Minibinder variants against a BLUF domain-containing protein from Brevundimonas

Target sequence: MSLNLERVLYTSRARGNSDSLMMQVDILATSQRNNARDDLTGALLIHDGRFLQVLEGAAQDLDRLMTRLAGDPRHDEVVVIERKPIPTRGFSGWTMASVRVTPALEETLRATVDGAGAPQQTIERMQDAVLAQAA

Starting binder sequence: SEERRRITREMNGYASRFADAYTDFTKNGRTKERYVIAQDALIDVLAYLQKVANADPELHEELLTEFAAQMKKVANQ

A model of the two together, with the target as the first chain:
Amino acid sequence: MSLNLERVLYTSRARGNSDSLMMQVDILATSQRNNARDDLTGALLIHDGRFLQVLEGAAQDLDRLMTRLAGDPRHDEVVVIERKPIPTRGFSGWTMASVRVTPALEETLRATVDGAGAPQQTIERMQDAVLAQAA
Amino acid sequence: SEERRRITREMNGYASRFADAYTDFTKNGRTKERYVIAQDALIDVLAYLQKVANADPELHEELLTEFAAQMKKVANQ
Repeated sequence: MSLNLERVLYTSRARGNSDSLMMQVDILATSQRNNARDDLTGALLIHDGRFLQVLEGAAQDLDRLMTRLAGDPRHDEVVVIERKPIPTRGFSGWTMASVRVTPALEETLRATVDGAGAPQQTIERMQDAVLAQAA
Repeated sequence: SEERRRITREMNGYASRFADAYTDFTKNGRTKERYVIAQDALIDVLAYLQKVANADPELHEELLTEFAAQMKKVANQ
């Protein structure tokens, strides 16, 4: 049982800075595979060529993830917004939940990327959206 | 197995709906409405693959690899 469970919230941009649906397929397939392999759980929101991800896992698995992201030629502008210890997983059972963008989530994403938003509120909105989509 | 064949058929259905929406977007005018339809179809594919990952991780890896390969072919048409 790991007591080193952490959560990271980060943003990135697909290289090429486009709304390419095929670039999204490639990145999302890779992420879903890697998260399943590395016992990571979390959610992903895609908007305007930017990815906002929350991921949960053991600190060492998250370290390996961040090293992999730094070396991935398909990603650009990786920015960690917050990384901290957590007592329990908020996205248990989801190796990568995809969150459908709504106008409210679009506004939240924009504020978060601009540094105006609260990371905890952003993560809670993503959790709520995942639960609503599963229902 | 019968269950794996059923899952593969359902996945193929999701993949085809995305491919059709993507093709409509790229071939018949790149409108916002067509982009949203294609992106929603992509979200549906990923949601189904998550269910497969939870039930059968080995099949999930196979289907994910096949989906990515199929979409490269679609993009080159």

None of these binders has been made or tested, so every structure and every effect on binding is a computed prediction.

Trial 1. Q: The starting binder is the first baseline for comparison. How does it fare with the mutations D40E and E61D? A: It ranks about the same, and the baseline is unchanged. Binder position 40, on helix 2, keeps its salt bridge to target R100. On helix 3, the shorter D61 stops packing against target R33 but still pairs with its charge. Either acidic side chain appears adequate beside these arginines.

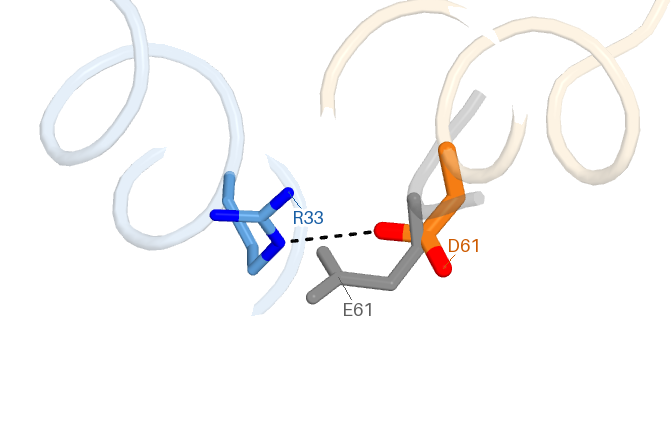
Binder mutation E61D beside target R33, with the old side chain in gray, the new one in orange and the target in blue. Dashes in these pictures mark polar contacts in a single prediction; the description keeps to bonds found in a majority of the models.

Trial 2. Q: What happens with H60T and A75W, both on the binder's helix 3? A: The variant ranks worse and is set aside. H60 lies against target Q32 and hydrogen-bonds to it, whereas threonine hardly reaches it. W75 contacts target M22 as alanine does, and binder K72 gains a salt bridge to target D26. Losing the hold on Q32 is a plausible cost, though the bulky tryptophan could also contribute.

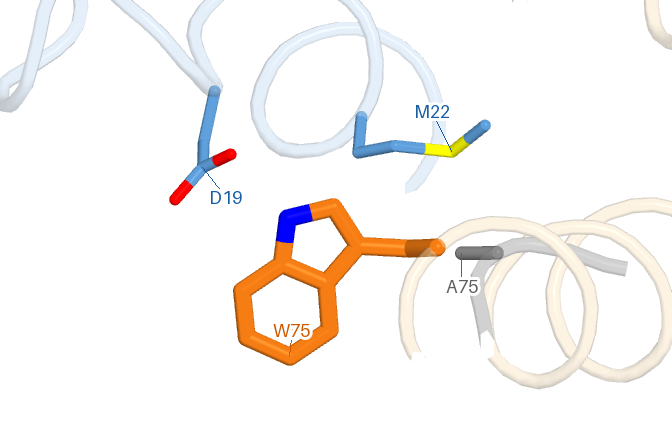
Binder mutation A75W with target D19 and M22.

Trial 3. Q: How does Y35V, on helix 2, compare with the baseline? A: The two rank about level, so Y35 stays. The tyrosine touches target D19 and L21 and hydrogen-bonds to target Q24. Valine keeps only the D19 contact, while binder A38 now meets L21. That substitute contact may help explain why the ring and its hydroxyl seem dispensable.

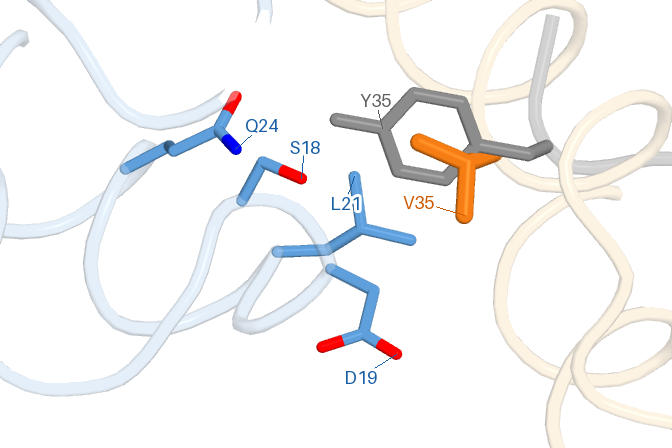
Binder mutation Y35V with target S18, D19, L21 and Q24.

Trial 4. Q: What does A38F do, one turn further along helix 2? A: It ranks far worse and is dropped. Alanine only grazes target L21, while phenylalanine rests against it. The added contact does not explain the result, although a large ring may be hard to accommodate here.

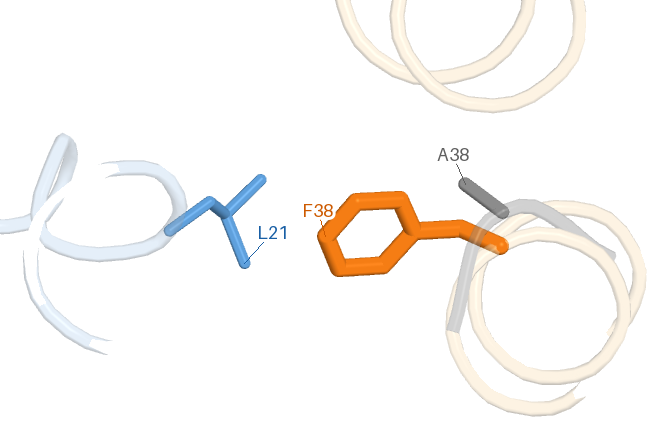
Binder mutation A38F beside target L21.

Trial 5. Q: What follows from Y22I on helix 1 together with L64V on helix 3? A: The pair ranks worse, and the baseline stands. I22 preserves the tyrosine's contacts with target L21 and M22. L64 spans target A29, Q32 and R33, but the shorter valine reaches only A29. Reduced coverage may be the cause, or the poorer fit of beta-branched side chains in helices, which applies to both mutations.

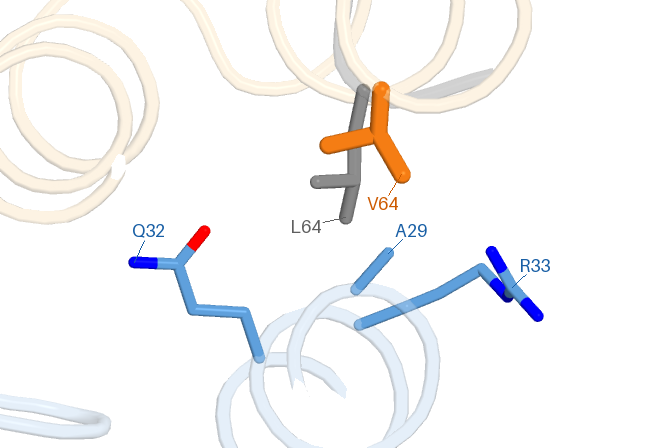
Binder mutation L64V with target A29, Q32 and R33.

Trial 6. Q: How does the binder fare with D44E and A53Q, both on helix 2? A: It ranks better, and both mutations enter the baseline. The salt bridge from D44 to target R100 dwindles to a marginal contact with E44. A53 has no steady partner, whereas Q53 lies against target T95 and hydrogen-bonds both to it and to the backbone of target Q32. These new links probably outweigh the lost salt bridge, though neither mutation is tried alone.

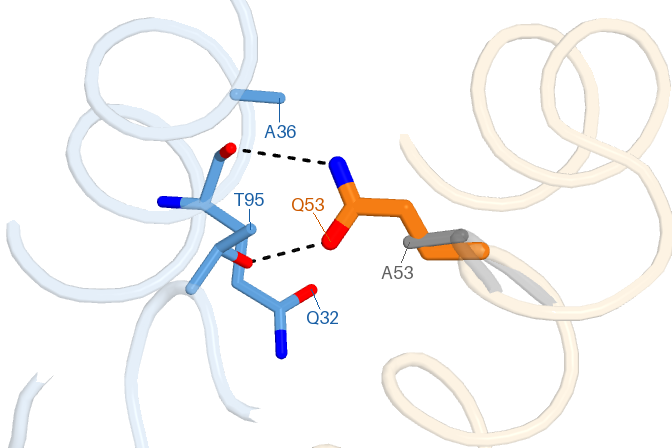
Binder mutation A53Q with target Q32, A36 and T95.

Trial 7. Q: What is the effect of E3R and F25E on helix 1? A: This variant ranks better and becomes the baseline. Binder position 3 makes no lasting contact with the target in either form. F25 leans on target L21, which E25 only brushes. The contacts do not account for the gain, and it cannot be assigned to either mutation.

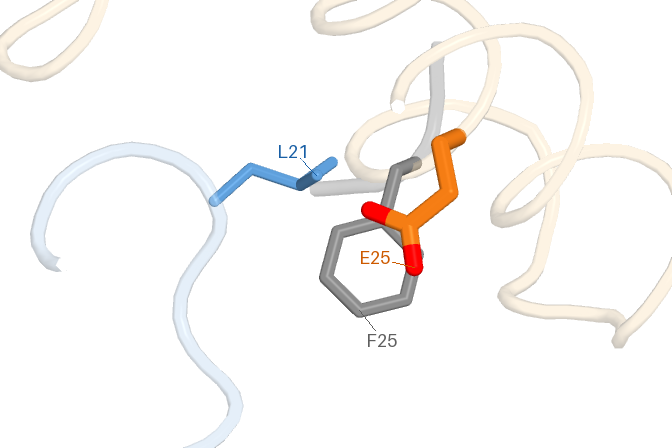
Binder mutation F25E beside target L21.

Trial 8. Q: What happens when helix 1 carries F18W? A: The design ranks far worse, so F18 remains. Both rings sit against target M22 and V25, so the contacts offer no clear explanation. One possibility is that this hydrophobic patch has room for a phenyl ring but fits the larger indole poorly.

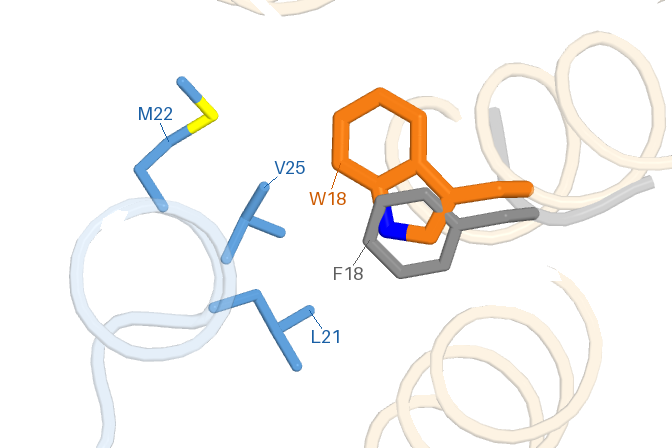
Binder mutation F18W with target L21, M22 and V25.

Trial 9. Q: Where do Q50D and Q53A, on helix 2, place the design? A: It ranks far worse, and neither mutation is kept. In the baseline, Q50 hydrogen-bonds to the backbone of target G93, T95 and M96, and to the T95 side chain. The shorter aspartate retains the T95 and M96 bonds but loses G93. A53 gives up the bonds to target Q32 and T95. Packing also disappears between binder D40 and target R100, and between binder A47 and target W94. Both mutations may loosen the hold on the target loop around T95.

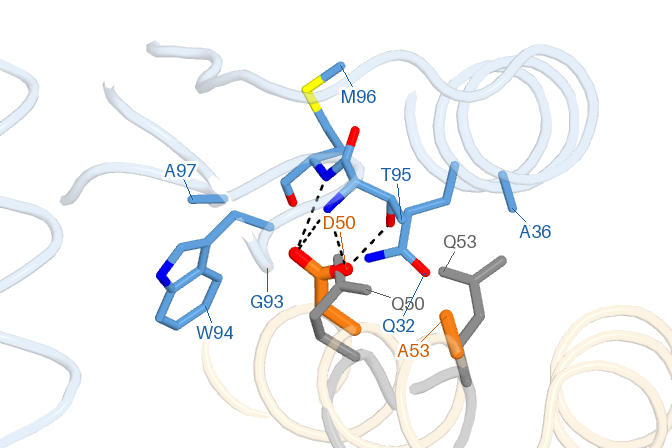
Binder mutations Q50D and Q53A with target Q32, A36 and G93 through A97.

Trial 10. Q: What comes of Q39F and Q50F, both on helix 2? A: Together they rank far worse, leaving the baseline as it is. The variant cannot be placed reliably on the target, so its contacts are unknown. In the baseline, Q39 touches target L21 and hydrogen-bonds to target Q24, while Q50 bonds to the target loop. Phenylalanine side chains cannot supply those hydrogen bonds, which may explain the decline.

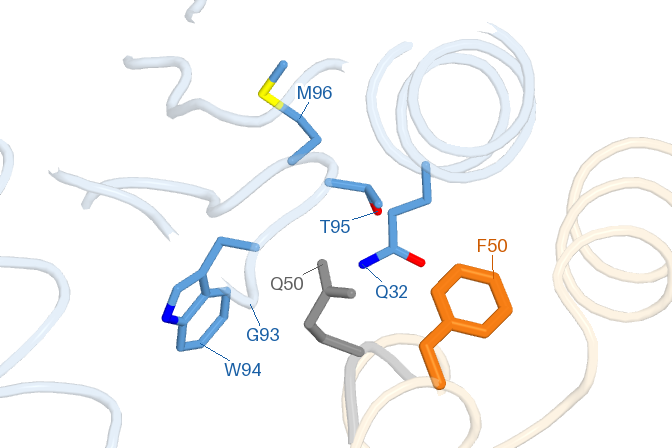
Binder mutation Q50F, with the variant laid onto the earlier design's pose, near target Q32 and G93 through M96.

Trial 11. Q: How does Q50T fare alongside M71F on helix 3? A: The combination ranks worse and is not carried forward. The binder shifts, and T50 contacts target W94, A97 and the S98 backbone, giving up glutamine's bonds to G93, T95 and M96. F71 keeps the contact with target M22 and adds target V25. Binder Y22 picks up target D19 and binder E44 forms a salt bridge to target R100, but binder F18 and Y22 both leave M22. The new contacts apparently fail to make up for the original arrangement.

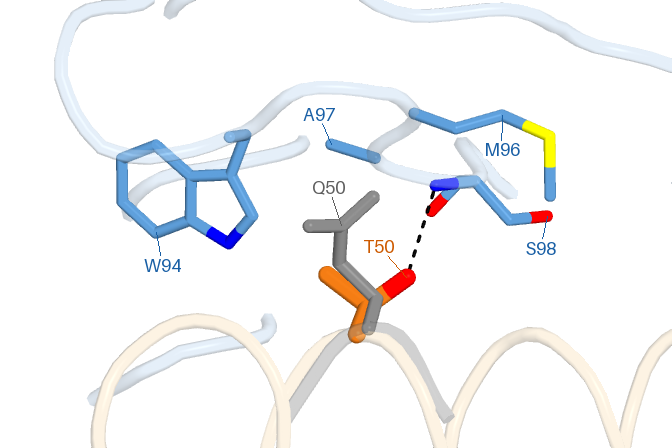
Binder mutation Q50T, with the old binder laid onto the new pose, near target W94, M96, A97 and S98.

Trial 12. Q: What do F18H and E25M do on helix 1? A: They rank far worse than the baseline and are discarded. Unlike F18, histidine makes no steady contact with target M22 or V25. M25 restores packing against target L21, while binder Q39 loses its hydrogen bond to target Q24. Taken with trial 8, this suggests that position 18 needs both the size and the nonpolar character of phenylalanine, although E25M may share the cost.

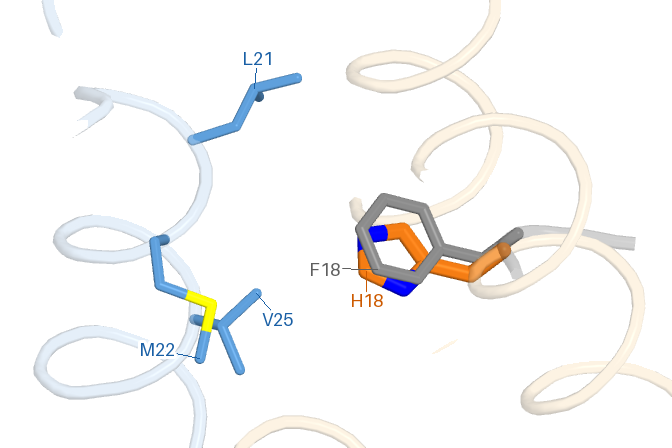
Binder mutation F18H with target L21, M22 and V25.

Trial 13. Q: What is the result of F67W with A75L on helix 3? A: The variant ranks far worse, and the baseline holds. F67 normally rests on target V25 and A75 on target M22, but the prediction finds no dependable arrangement for the mutated binder. Both replacements are larger, so crowding against the target helix is a reasonable guess.

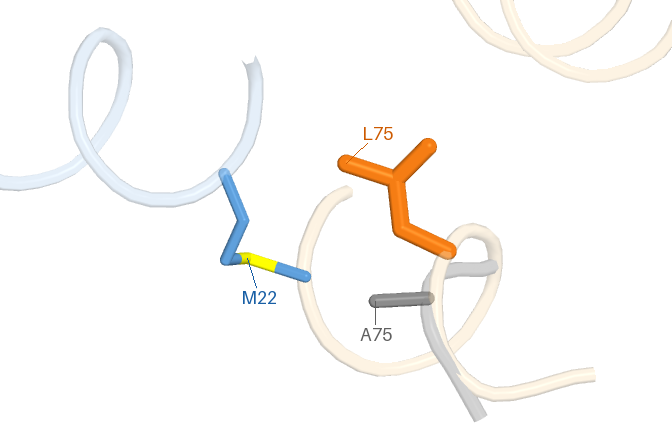
Binder mutation A75L beside target M22.

Trial 14. Q: How does the design respond to Y22W on helix 1 and I43S on helix 2? A: It ranks far worse, so both are dropped. W22 keeps target M22 but loses target L21, and serine scarcely reaches target R100, against which I43 packs. The binder shifts: its Y35 and Q39 lose their hydrogen bonds to target Q24, and its F18 leaves target V25. New packing by binder L42, L64 and V74 seems insufficient to compensate. Either mutation could drive the movement.

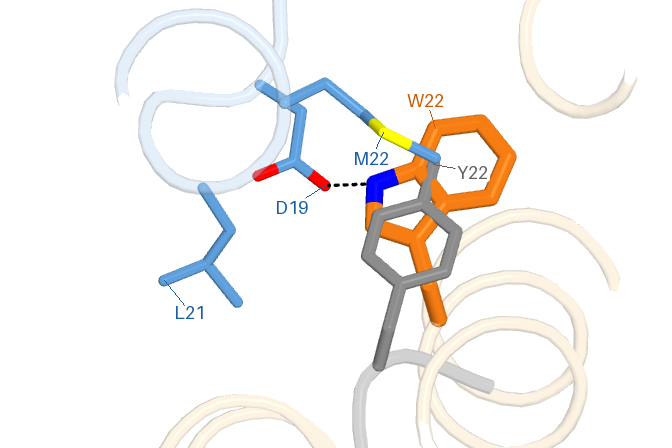
Binder mutation Y22W with target D19, L21 and M22.

Trial 15. Q: What does Q50L do on its own? A: Leucine ranks far worse, and Q50 stays. L50 lies against target W94 and A97, but its side chain cannot hydrogen-bond to the loop. The losses spread along helix 2, where binder L42 leaves target Q24, binder A47 leaves target W94, and binder L46 loses its backbone bond to target Q32. This single mutation suggests that glutamine's amide helps seat the whole helix, consistent with trials 9, 10 and 11.

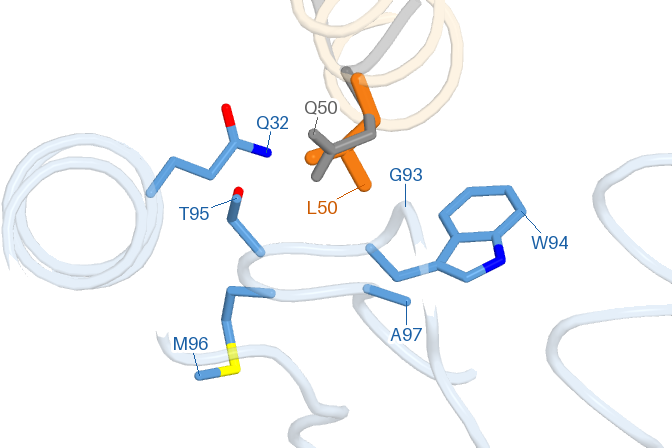
Binder mutation Q50L with target Q32 and G93 through A97.

Trial 16. Q: And what does Q53K do on its own? A: It ranks far worse and is set aside. Lysine touches target A36 instead of linking target Q32 and T95. Nearby, binder Q50 and N54 lose their bonds to the backbone of target M96 and G93 respectively, and binder A47 loses target W94. Glutamine can both donate and accept hydrogen bonds, which probably suits this site better than a longer, charged side chain that only donates.

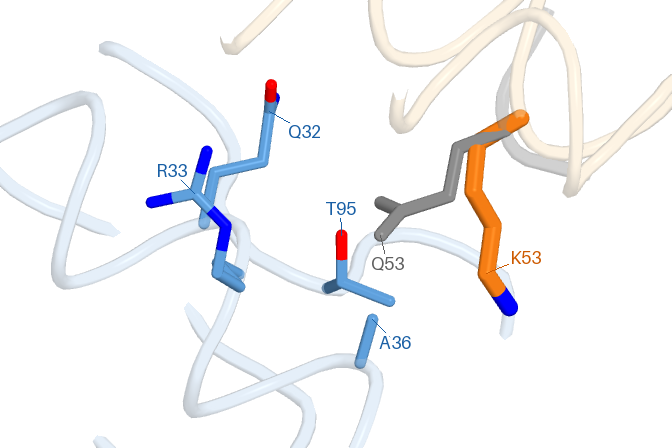
Binder mutation Q53K with target Q32, R33, A36 and T95.

Trial 17. Q: How does L46F, in the middle of helix 2, compare? A: It ranks better and joins the baseline. Phenylalanine keeps leucine's contact with target L28 and the bond from its own backbone to target Q32, and adds packing against target A29 and Q32. Binder L42 now reaches L28 too. The larger hydrophobic side chain appears to fill available space along the target helix.

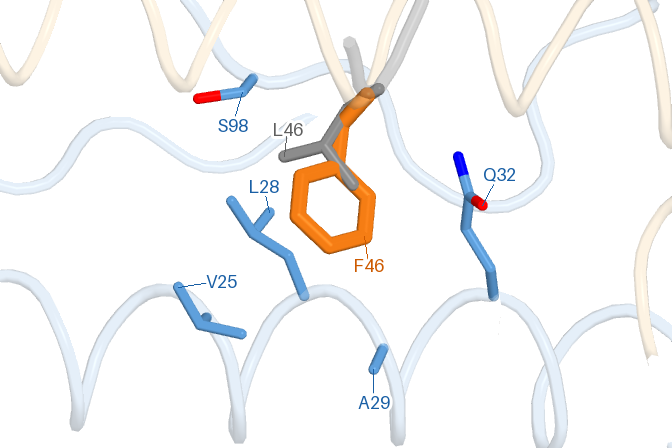
Binder mutation L46F with target V25, L28, A29, Q32 and S98.

Trial 18. Q: What happens with Q53F on helix 2 and H60M on helix 3? A: The pair ranks far worse and is not kept. No trustworthy placement on the target emerges, so only the old contacts are known: Q53 hydrogen-bonds to target T95 and the Q32 backbone, and H60 to the Q32 side chain. Nonpolar replacements probably leave these target groups without partners.

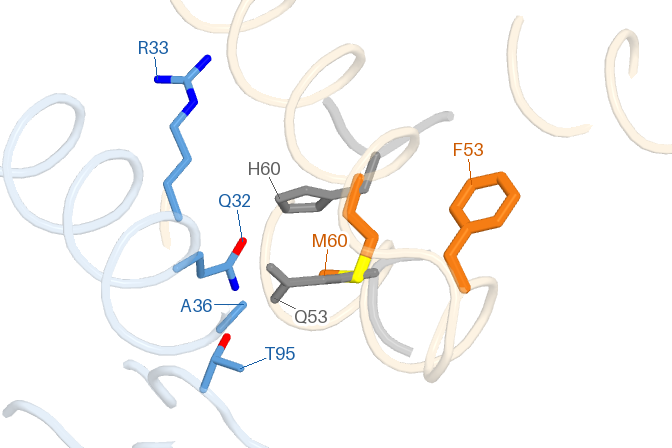
Binder mutations Q53F and H60M, with the variant laid onto the earlier design's pose, near target Q32, R33, A36 and T95.

Trial 19. Q: What is the effect of F46M on helix 2? A: The ranking is essentially unchanged, and the baseline keeps F46. Methionine loses target A29 but still packs against target L28 and Q32, with the backbone bond to Q32 intact. Since phenylalanine and methionine both cover Q32 and leucine does not, that reach may matter more than an aromatic ring.

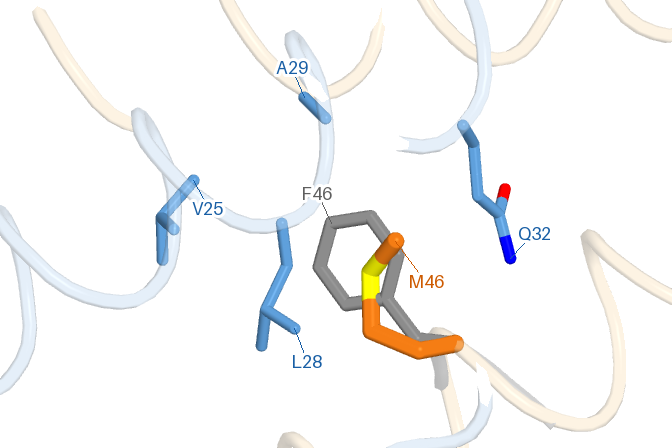
Binder mutation F46M with target V25, L28, A29 and Q32.

The best design overall is the baseline from trial 17, which carries E3R, F25E, D44E, L46F and A53Q. It ranks far better than the starting binder, and its interface is predicted with confidence.

Final binder sequence: SERRRRITREMNGYASRFADAYTDETKNGRTKERYVIAQDALIEVFAYLQKVQNADPELHEELLTEFAAQMKKVANQ

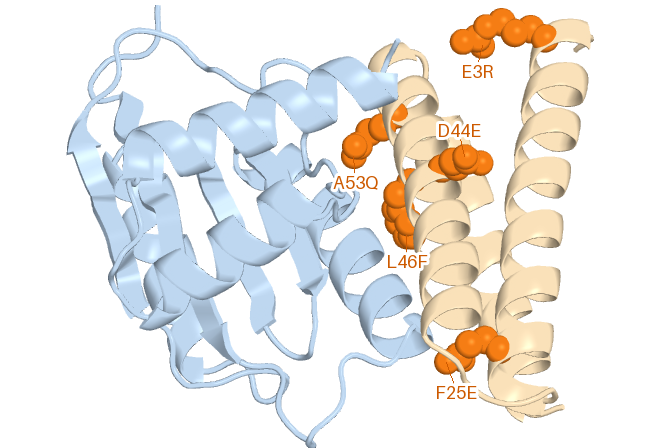
The whole final complex, with the target in pale blue, the binder in pale orange and the side chains that differ from the start as orange spheres.

Against this target, the predictions favor glutamines at binder positions 50 and 53. Q50 hydrogen-bonds to the target loop from G93 to M96, with binder N54 alongside, while Q53 links that loop to target Q32. Every variant that replaces either glutamine ranks worse or far worse, most tellingly the single mutations Q50L and Q53K.

Along the target helix from L21 to Q32, the predictions favor hydrophobic side chains of well-matched size. Binder position 46 suits phenylalanine or methionine, position 18 prefers phenylalanine to tryptophan, and position 38 prefers alanine to phenylalanine. Binder Y22, L64, F67, M71 and A75 extend the packing, binder Q39 and H60 hydrogen-bond to target Q24 and Q32, and binder I43 lies against target R100. These look worth keeping, although the evidence for each comes only from paired mutations.

There is more freedom elsewhere. Either acidic residue serves at binder positions 40 and 61, opposite target R100 and R33, position 35 tolerates valine, and position 25 need not be hydrophobic. What the predictions discourage is trading the hydrogen bonds around target Q32 and T95 for nonpolar contact, or adding bulk at binder positions 18 and 38, which face target L21, M22 and V25.